A surface rich in lysine and arginine poses a particular problem: a binder must make up for the water it strips from charged and polar groups, while finding enough nonpolar surface to pack against. The site here, on a TNase-like domain-containing protein from Euryarchaeota, spans helices and neighbouring strands, and the binder is a nanobody. All structures and binding outcomes below come from computational prediction, and none is measured.

Target sequence: MAKKSCRRTVTHVMDGDTFEVARRIGKFNIIRLANVNAPSKNTKAGMKAMQVLRGMIGGKVVTIRPVGTSYNRIVAEVFADRKSVNKRMRERGYR

Starting nanobody: QVQLQESGGGLVQAGGSLRLSCAASGSILRILDMGWYRQAPGKEREFVATIYSNGSKLYADSVKGRFTISRDNAKNTVYLQMNSLKPEDTAVYYCAVGARLAGSSSRDRYYWGQGTQVTVSS

Modelled complex:
Amino acid sequence: MAKKSCRRTVTHVMDGDTFEVARRIGKFNIIRLANVNAPSKNTKAGMKAMQVLRGMIGGKVVTIRPVGTSYNRIVAEVFADRKSVNKRMRERGYR
Amino acid sequence: QVQLQESGGGLVQAGGSLRLSCAASGSILRILDMGWYRQAPGKEREFVATIYSNGSKLYADSVKGRFTISRDNAKNTVYLQMNSLKPEDTAVYYCAVGARLAGSSSRDRYYWGQGTQVTVSS
């Protein structure tokens, strides 16, 4: 079953694989990047991963393609500037 | 609302130096971090450096050892000293600030400047 994409403004990058958007998608406004694993934000490596993601998407309108949910988060493929954010984060080692 | 005023960009020869400044103003309750990001034509915007309220600093690998971030807490101003500049450093440099406004909700927010052009000629 294909899931609909939508566009949302990124309001807050919470860590290297999780961010908040201005308007809910269904029940939730917290987005988790599918297939991206950043270190804990309580480490220097995790803070760097967060800054990398903030650089890519902070304050931008992104395209969100949901692929599932986990707890209170939407798990998604995310696109900025017509490029996969998930792929770019994995290329930086956040697998 | 937070206003960011960037300055210090310009044209410089390779090997040269520039110092960027960004002053934050508004009803700011506290600052989480102040930092710099850059975007070259045709490239994604990338992190450069940030300084946290506790004095901790974080740099992108591409600028470590050449760029130094600092802040003046009394003026809510962040500085980026850019030494040994290379043509690859050519970009629009954006100031960004994580902050909480006085009298607003308890949520931290992130604010972006308009950018200042840095051009490094070979």
């Amino acid at each position: 079953m294909a899931k609909k994409s939508c566009r949302r403004t990124v309001t807050h990058v919470m860590d290297g694989d999780t961010f908040e958007v201005a308007r809910r998608i269904g029940k939730f406004n917290i987005i988790r990047l599918a297939n991206v694993n950043a270190p804990s934000k309580n480490t220097k490596a995790g803070m760097k991963a967060m800054q990398v993601l903030r650089g890519m998407i902070g304050g931008k309108v992104v395209t969100i393609r949901p692929v599932g949910t986990s707890y209170n988060r939407i798990v998604a493929e995310v696109f900025a500037d017509r490029k996969s954010v998930n792929k770019r984060m994995r290329e930086r080692g956040y697998r | 609302q937070v206003q960011l005023q960037e300055s210090g960009g310009g044209l410089v020869q390779a090997g040269g130096s520039l110092r960027l400044s960004c002053a934050a103003s508004g009803s700011i309750l506290r600052i989480l971090d102040m930092g710099w990001y850059r975007q070259a034509p045709g490239k994604e915007r990338e992190f450069v450096a940030t300084i946290y309220s506790n004095g901790s600093k974080l740099y992108a690998d591409s600028v470590k050892g050449r760029f130094t971030i600092s802040r003046d807490n009394a003026k809510n101003t962040v500085y980026l000293q850019m030494n040994s500049l290379k043509p690859e450093d050519t970009a629009v440099y954006y100031c960004a600030v994580g902050a909480r406004l006085a009298g607003s909700s308890s949520r931290d927010r992130y604010y972006w400047g308009q950018g200042t052009q840095v051009t490094v000629s070979s």

Residues are numbered sequentially along each chain, without an antibody numbering scheme. At the start, the nanobody's Asp33, Tyr37, Phe47, Thr50 and Tyr52 surround target Gln51, while Asp33, Tyr37, Tyr110 and Trp112 meet target Arg54 on the same helix. Each variant is built on, and compared with, the best design so far, called the reference. Substitutions are always in the nanobody.

The Tyr59Arg+Arg107Tyr change is predicted to hurt binding severely. In the reference, Tyr59 in CDR2 grazes target Lys48, and Arg107 in CDR3 forms a salt bridge with target Glu20. The variant has no reliable bound structure to inspect. Placing a positive charge near a lysine may be costly, but its effect cannot be separated from that of replacing Arg107.

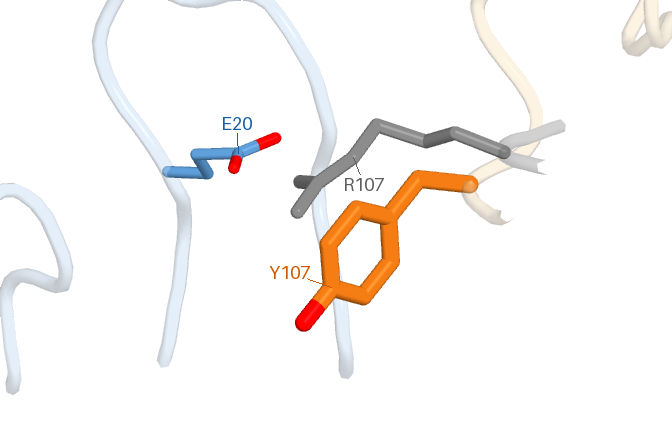
Arg107Tyr beside target Glu20, with the old side chain in gray, the new one in orange and the target in blue. These views use one predicted model apiece and draw its polar contacts as dashes; some don't hold up in repeat predictions, and the text doesn't count them.

With Asp33Tyr+Tyr59Leu, interaction with the target is expected to be strongly disfavoured. Asp33 in CDR1 hydrogen-bonds to target Gln51 and pairs with target Arg54, whereas Tyr59 makes only glancing contact. No convincing complex emerges. A plausible cause is that a bulky, neutral tyrosine cannot replace a carboxylate next to arginine.

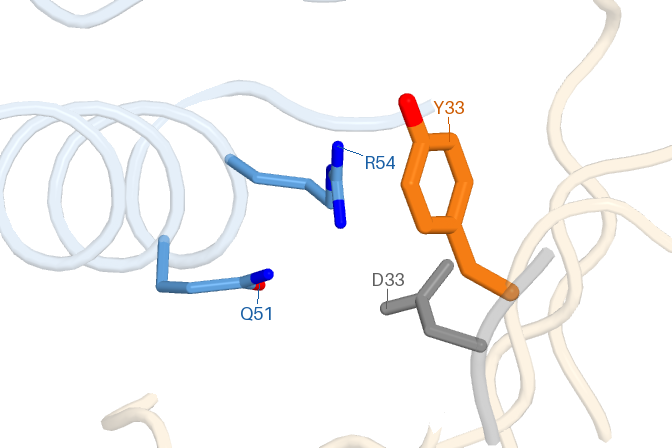
Asp33Tyr with target Gln51 and Arg54.

Variant Thr50Ser+Lys57Arg gives a predicted gain in affinity. In CDR2, Thr50 rests against target Gln51, while the smaller Ser50 hydrogen-bonds to it, perhaps because losing the methyl group frees the hydroxyl to orient. Lys57 brushes target Lys44, and Arg57 has no lasting contact. The contacts point to the serine, though the two are not tested apart. Both enter the reference.

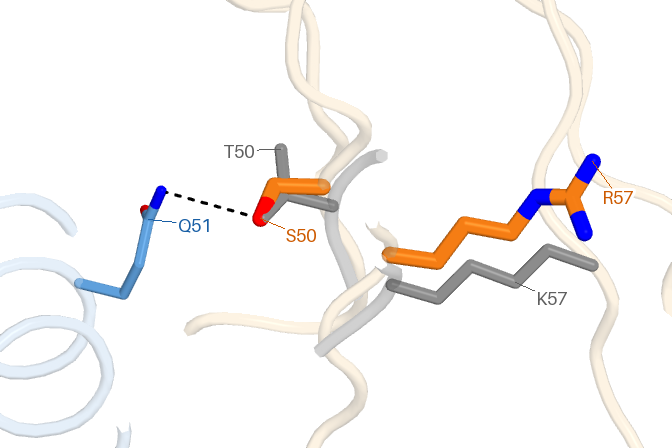
Thr50Ser+Lys57Arg with target Gln51.

For Asp33Glu+Asp108Thr, the predicted outcome is a gain of affinity. In the current reference, Asp33 makes only its salt bridge to target Arg54. Glu33 keeps that bridge and also hydrogen-bonds to target Gln51, presumably thanks to its extra methylene. In CDR3, Asp108 skims target His12, and Thr108 skims both His12 and Glu20, so removing a charge near that glutamate may help too. Elsewhere, Tyr110 gains a backbone-to-backbone hydrogen bond with target Thr11, and Trp112 settles against target Gly59. Both substitutions are carried forward.

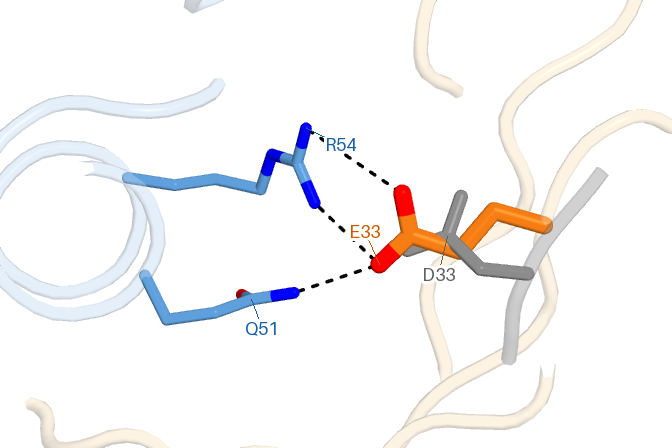
Asp33Glu with target Gln51 and Arg54.

What Glu33Thr+Tyr52Val does, in the prediction, is sharply reduce binding. Threonine cannot reproduce the Glu33 salt bridge, and valine lacks the ring and hydroxyl with which Tyr52 in CDR2 covers target Met47 and bonds to target Gln51. The nanobody can no longer be placed with confidence, and either loss could contribute.

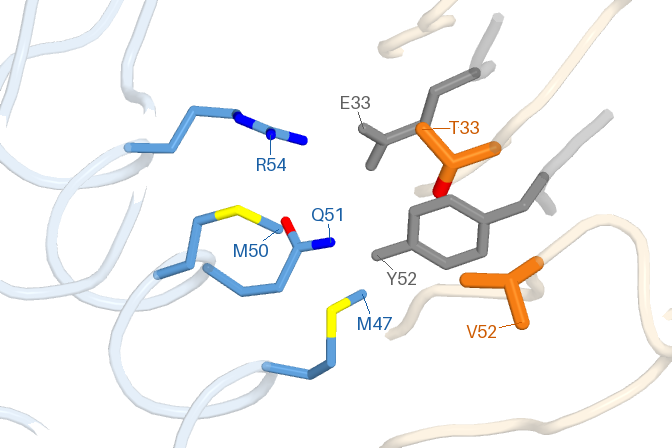
Glu33Thr+Tyr52Val with target Met47, Met50, Gln51 and Arg54.

The modelled result for Arg109Pro+Tyr110Trp is essentially unaltered binding. In CDR3, Trp110 preserves the backbone bond to target Thr11 and the packing against target His12 and Arg54, but loses the tyrosine's hydrogen bond to that arginine. Pro109 touches Thr11 more lightly than Arg109, while framework Glu44 gains contact with target Met56. These small shifts may cancel, and the reference stands.

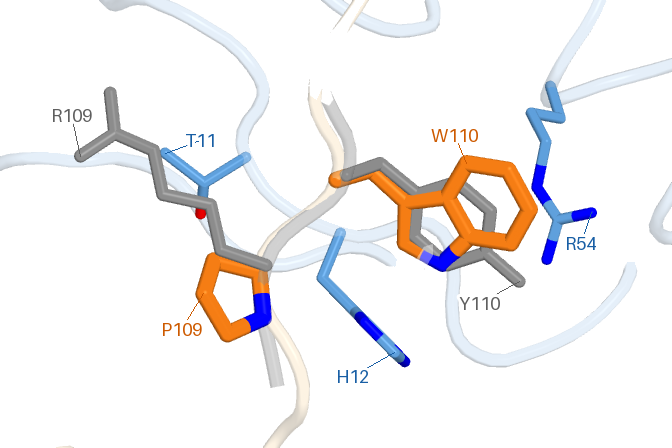
Arg109Pro+Tyr110Trp with target Thr11, His12 and Arg54.

The Ser50Asn+Tyr52Phe+Arg107Lys change is predicted to hurt binding. Phe52 still lies against target Met47, and Lys107 still pairs with target Glu20. However, positions 50 and 52 both lose their hydrogen bonds to target Gln51, as does the unchanged Glu33, and Arg109 stops packing against target Thr11. Modest substitutions thus appear able, together, to unravel a polar network.

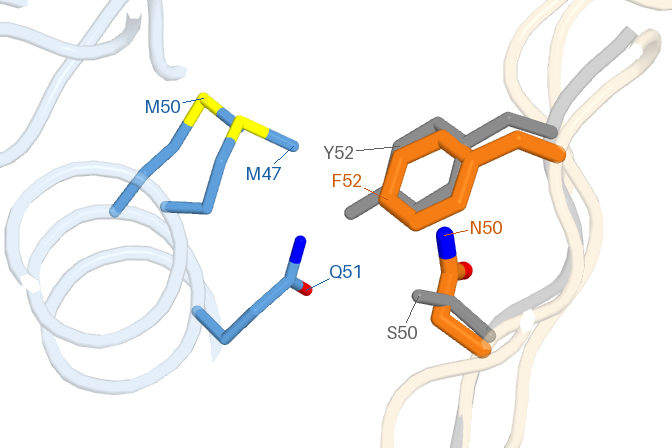
Ser50Asn+Tyr52Phe with target Met47, Met50 and Gln51.

With Tyr52Asp+Arg109Lys, the interaction is expected to be largely unaffected. Asp52 gives up the tyrosine's contacts with target Met47 and Gln51, and Lys109 only grazes target Thr11. In the framework, Tyr37 loses a hydrogen bond to target Arg54, while Arg45 gains packing against target Gly55. The contacts do not explain why so much loss costs so little, but Tyr52 is evidently dispensable in this setting. The reference is unchanged.

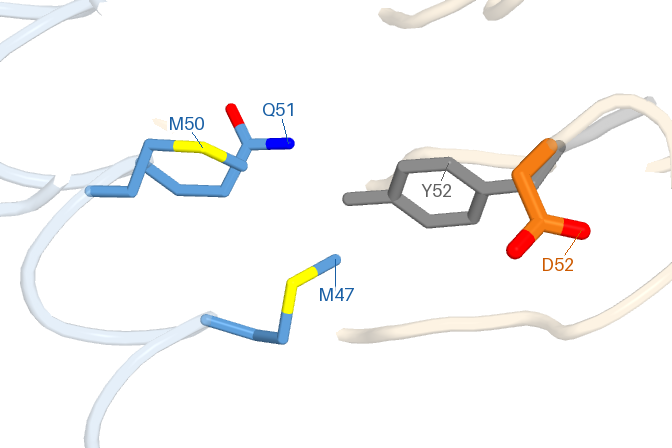
Tyr52Asp with target Met47, Met50 and Gln51.

Variant Glu33Ile+Thr108Val brings a large predicted loss of affinity. Both positions become nonpolar, and no dependable binding mode is found. Thr108 has only light contacts in the reference, so the likelier cause is isoleucine's inability to offer target Gln51 a hydrogen bond or target Arg54 a countercharge.

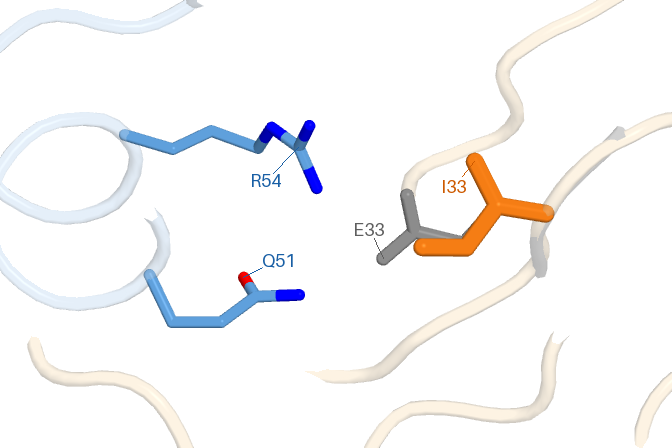
Glu33Ile laid onto the reference pose, with target Gln51 and Arg54.

For Arg109Thr+Tyr110Glu, the predicted outcome is a steep loss of affinity. In the reference, Arg109 leans on target Thr11, and Tyr110 lies against target His12 and Arg54, hydrogen-bonding to the latter. Losing both large side chains may unsettle CDR3. Yet glutamate could in principle pair with the arginine, and without a trustworthy structure the cause remains open.

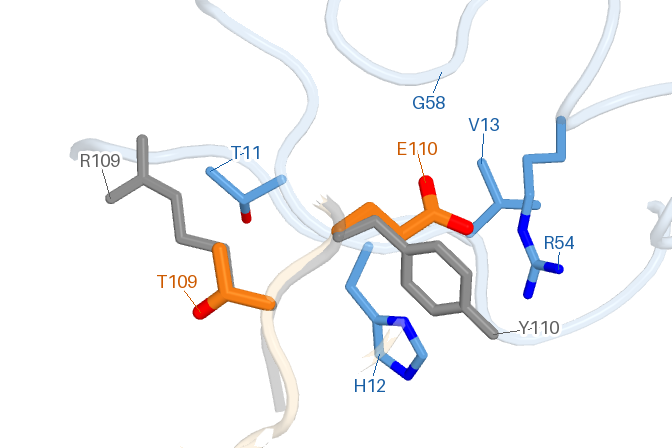
Arg109Thr+Tyr110Glu laid onto the reference pose, with target Thr11, His12, Val13, Arg54 and Gly58.

What Glu33Leu+Tyr110Gly does is greatly reduce predicted binding. Target Arg54 is deprived of two partners at once, the carboxylate at nanobody position 33 and the phenol at 110, and glycine may also loosen the loop. That could explain why no credible complex forms.

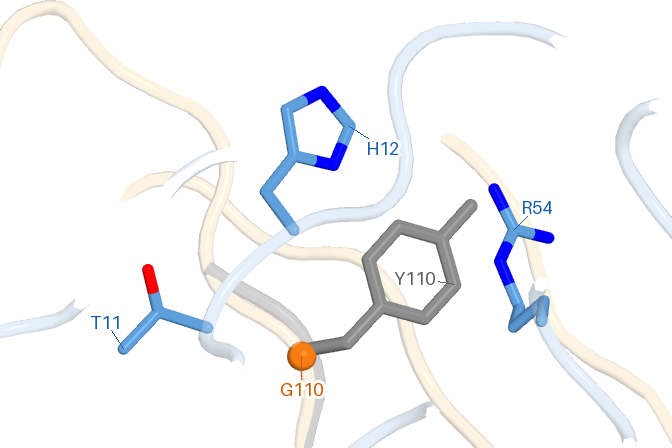
Tyr110Gly laid onto the reference pose, with target Thr11, His12 and Arg54.

The modelled result for Ser50Thr+Thr108Ser is impaired binding. Restoring Thr50 trades the hydrogen bond to target Gln51 for a faint touch. Ser108 still skims target His12 but no longer Glu20, and framework Arg45 loses its bond to the backbone of target Arg54. This fits a preference for serine at position 50, although again it does not change alone.

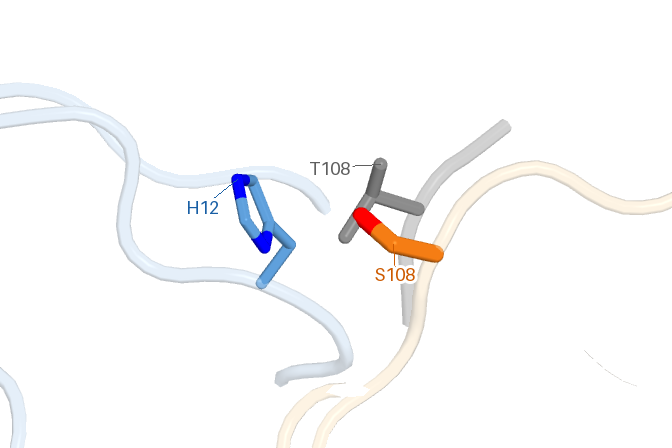
Thr108Ser with target His12.

The Ser50Lys+Tyr52Leu change is predicted to hurt binding badly. It removes the hydroxyls that Ser50 and Tyr52 offer target Gln51, and the variant finds no well-defined position on the target. Since Tyr52 has already been replaced without penalty, suspicion falls on fitting a long, positive lysine into a small space facing a basic helix.

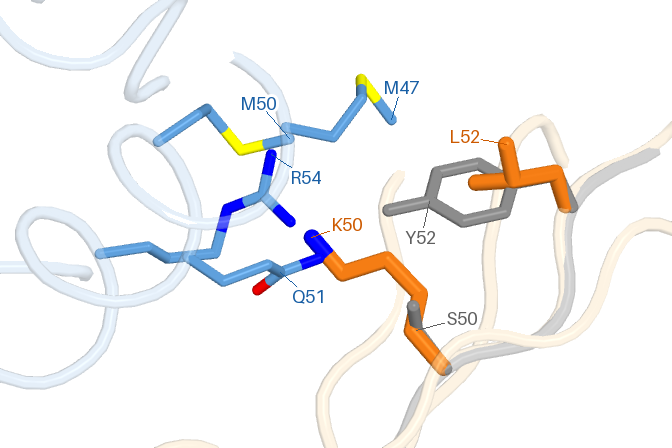
Ser50Lys+Tyr52Leu laid onto the reference pose, with target Met47, Met50, Gln51 and Arg54.

With Gly98Val+Arg109Tyr+Tyr110Asp, interaction with the target is expected to be favoured. Asp110 keeps the backbone bond to target Thr11 and sits against Thr11 and His12. It also hydrogen-bonds to target His12 and the backbone of Val13, and replaces tyrosine's contacts with target Arg54 by a salt bridge. A short carboxylate seems well suited to linking strand and helix here.

Elsewhere in CDR3, Val98 lightly touches target His12 and Arg54, where glycine has no lasting contact. Tyr109 only brushes target Thr11 and His12, and framework Trp112 loses contact with target Gly59. Asp110 makes the most visible difference, but the credit belongs to the trio, and all three join the reference.

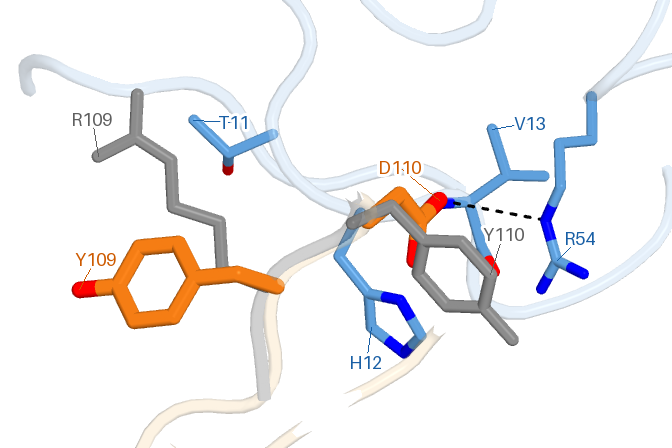
Arg109Tyr+Tyr110Asp with target Thr11, His12, Val13 and Arg54.

Variant Thr108Ser+Tyr109Lys leads to a large predicted loss of affinity. In the new reference, Thr108 presses against target His12, and Tyr109 remains a light contact. The variant cannot be docked reliably. Threonine's methyl group or the shape of the loop may matter, but such modest contacts do not account for the size of the drop.

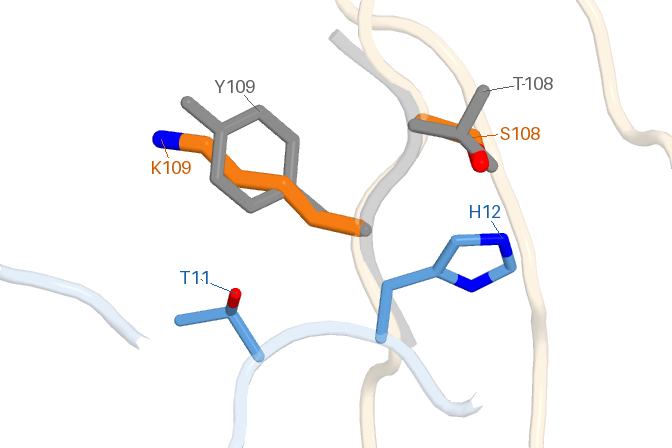
Thr108Ser+Tyr109Lys laid onto the reference pose, with target Thr11 and His12.

For Arg107Lys+Tyr109Lys+Asp110Ile, the predicted outcome is a loss of affinity. Lys107 retains the bridge to target Glu20, and Lys109 rests on target Thr11. Ile110 keeps the backbone bond to Thr11, but merely packs against target Arg54 and makes no hydrogen bond to target His12 or Val13. Trp112 exchanges its contact with Arg54 for a bond to the backbone of target Gly58. The missing polar contacts of Asp110 are the most plausible cost.

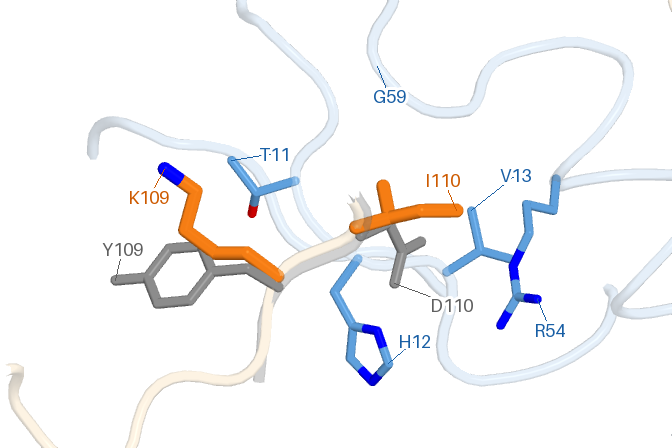
Tyr109Lys+Asp110Ile with target Thr11, His12, Val13, Arg54 and Gly59.

What Ser50Gly+Tyr52Ile+Asp110Glu does is reduce predicted binding. Glu110 preserves most of the aspartate's interactions, including the salt bridge, though not the hydrogen bond to target His12. Arg107 even gains a bond to the backbone of target Val21. The damage may lie mainly along the helix: Ile52 still meets target Met47, but nanobody positions 33, 50 and 52 all stop bonding to target Gln51. Tyr37 also loses its bond to target Arg54, and Leu58 its contact with target Lys44.

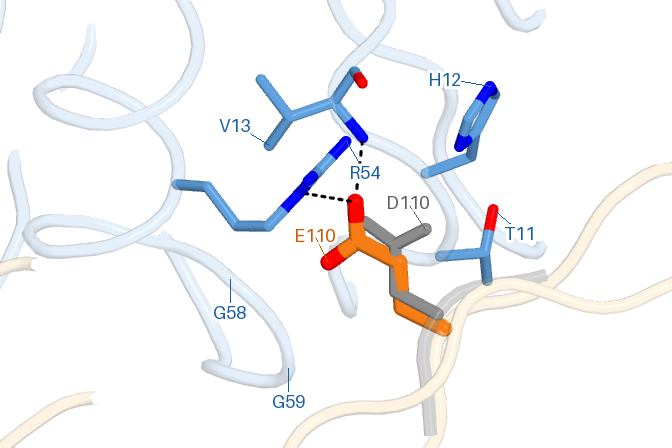
Asp110Glu with target Thr11, His12, Val13, Arg54, Gly58 and Gly59.

The modelled result for Tyr59Asn+Arg107Ser is roughly unaltered binding. Neither new side chain holds a contact, so both the light touch on target Lys48 and the salt bridge to target Glu20 disappear. That bridge may be worth little, as is common for ion pairs exposed to water. Neither substitution is kept.

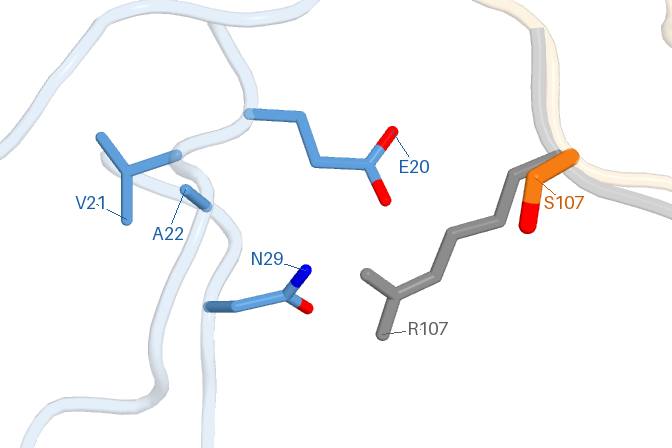
Arg107Ser with target Glu20, Val21, Ala22 and Asn29.

The best design overall is therefore Asp33Glu+Thr50Ser+Lys57Arg+Gly98Val+Asp108Thr+Arg109Tyr+Tyr110Asp. It is predicted to bind far better than the starting nanobody, through a confidently modelled interface.

Final sequence: QVQLQESGGGLVQAGGSLRLSCAASGSILRILEMGWYRQAPGKEREFVASIYSNGSRLYADSVKGRFTISRDNAKNTVYLQMNSLKPEDTAVYYCAVVARLAGSSSRTYDYWGQGTQVTVSS

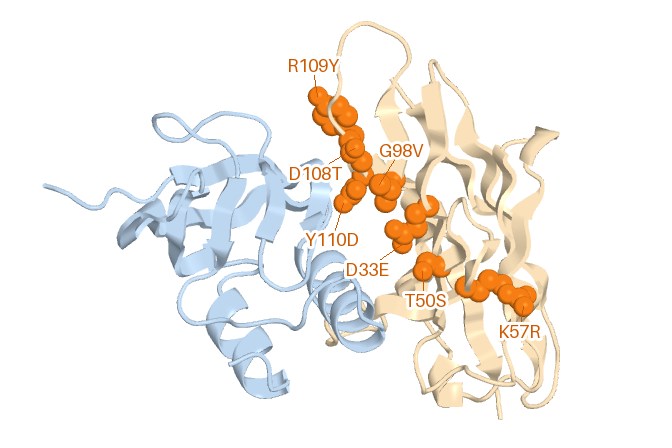
The final complex, with the target in pale blue, the nanobody in pale orange and the side chains that differ from the start as orange spheres.

The predictions favour a binder that supplies negative charge to target Arg54 and hydrogen bonds to target Gln51. In this nanobody, that means an acid at position 33, glutamate in the best design, and a small hydroxyl-bearing serine at 50. At 110 they favour aspartate, in the company of Val98, Thr108 and Tyr109, where it engages both the arginine and the target strand from Thr11 to Val13. Framework residues Tyr37, Glu44, Arg45, Phe47, Asp61 and Trp112, together with Leu58 in CDR2, supply much of the remaining interface, although none is varied here.

The predictions disfavour neutral side chains at 33, which accompany a large loss in every variant that has one. They also disfavour combinations that replace Ser50, shorten Thr108 to serine, or put glycine or isoleucine at 110. Charge alone is no guarantee at 110, since both variants with glutamate there fare worse. Tyr52 and Arg107 can each be replaced in at least one combination without predicted cost, so an attractive contact in a model is not always one the binder needs.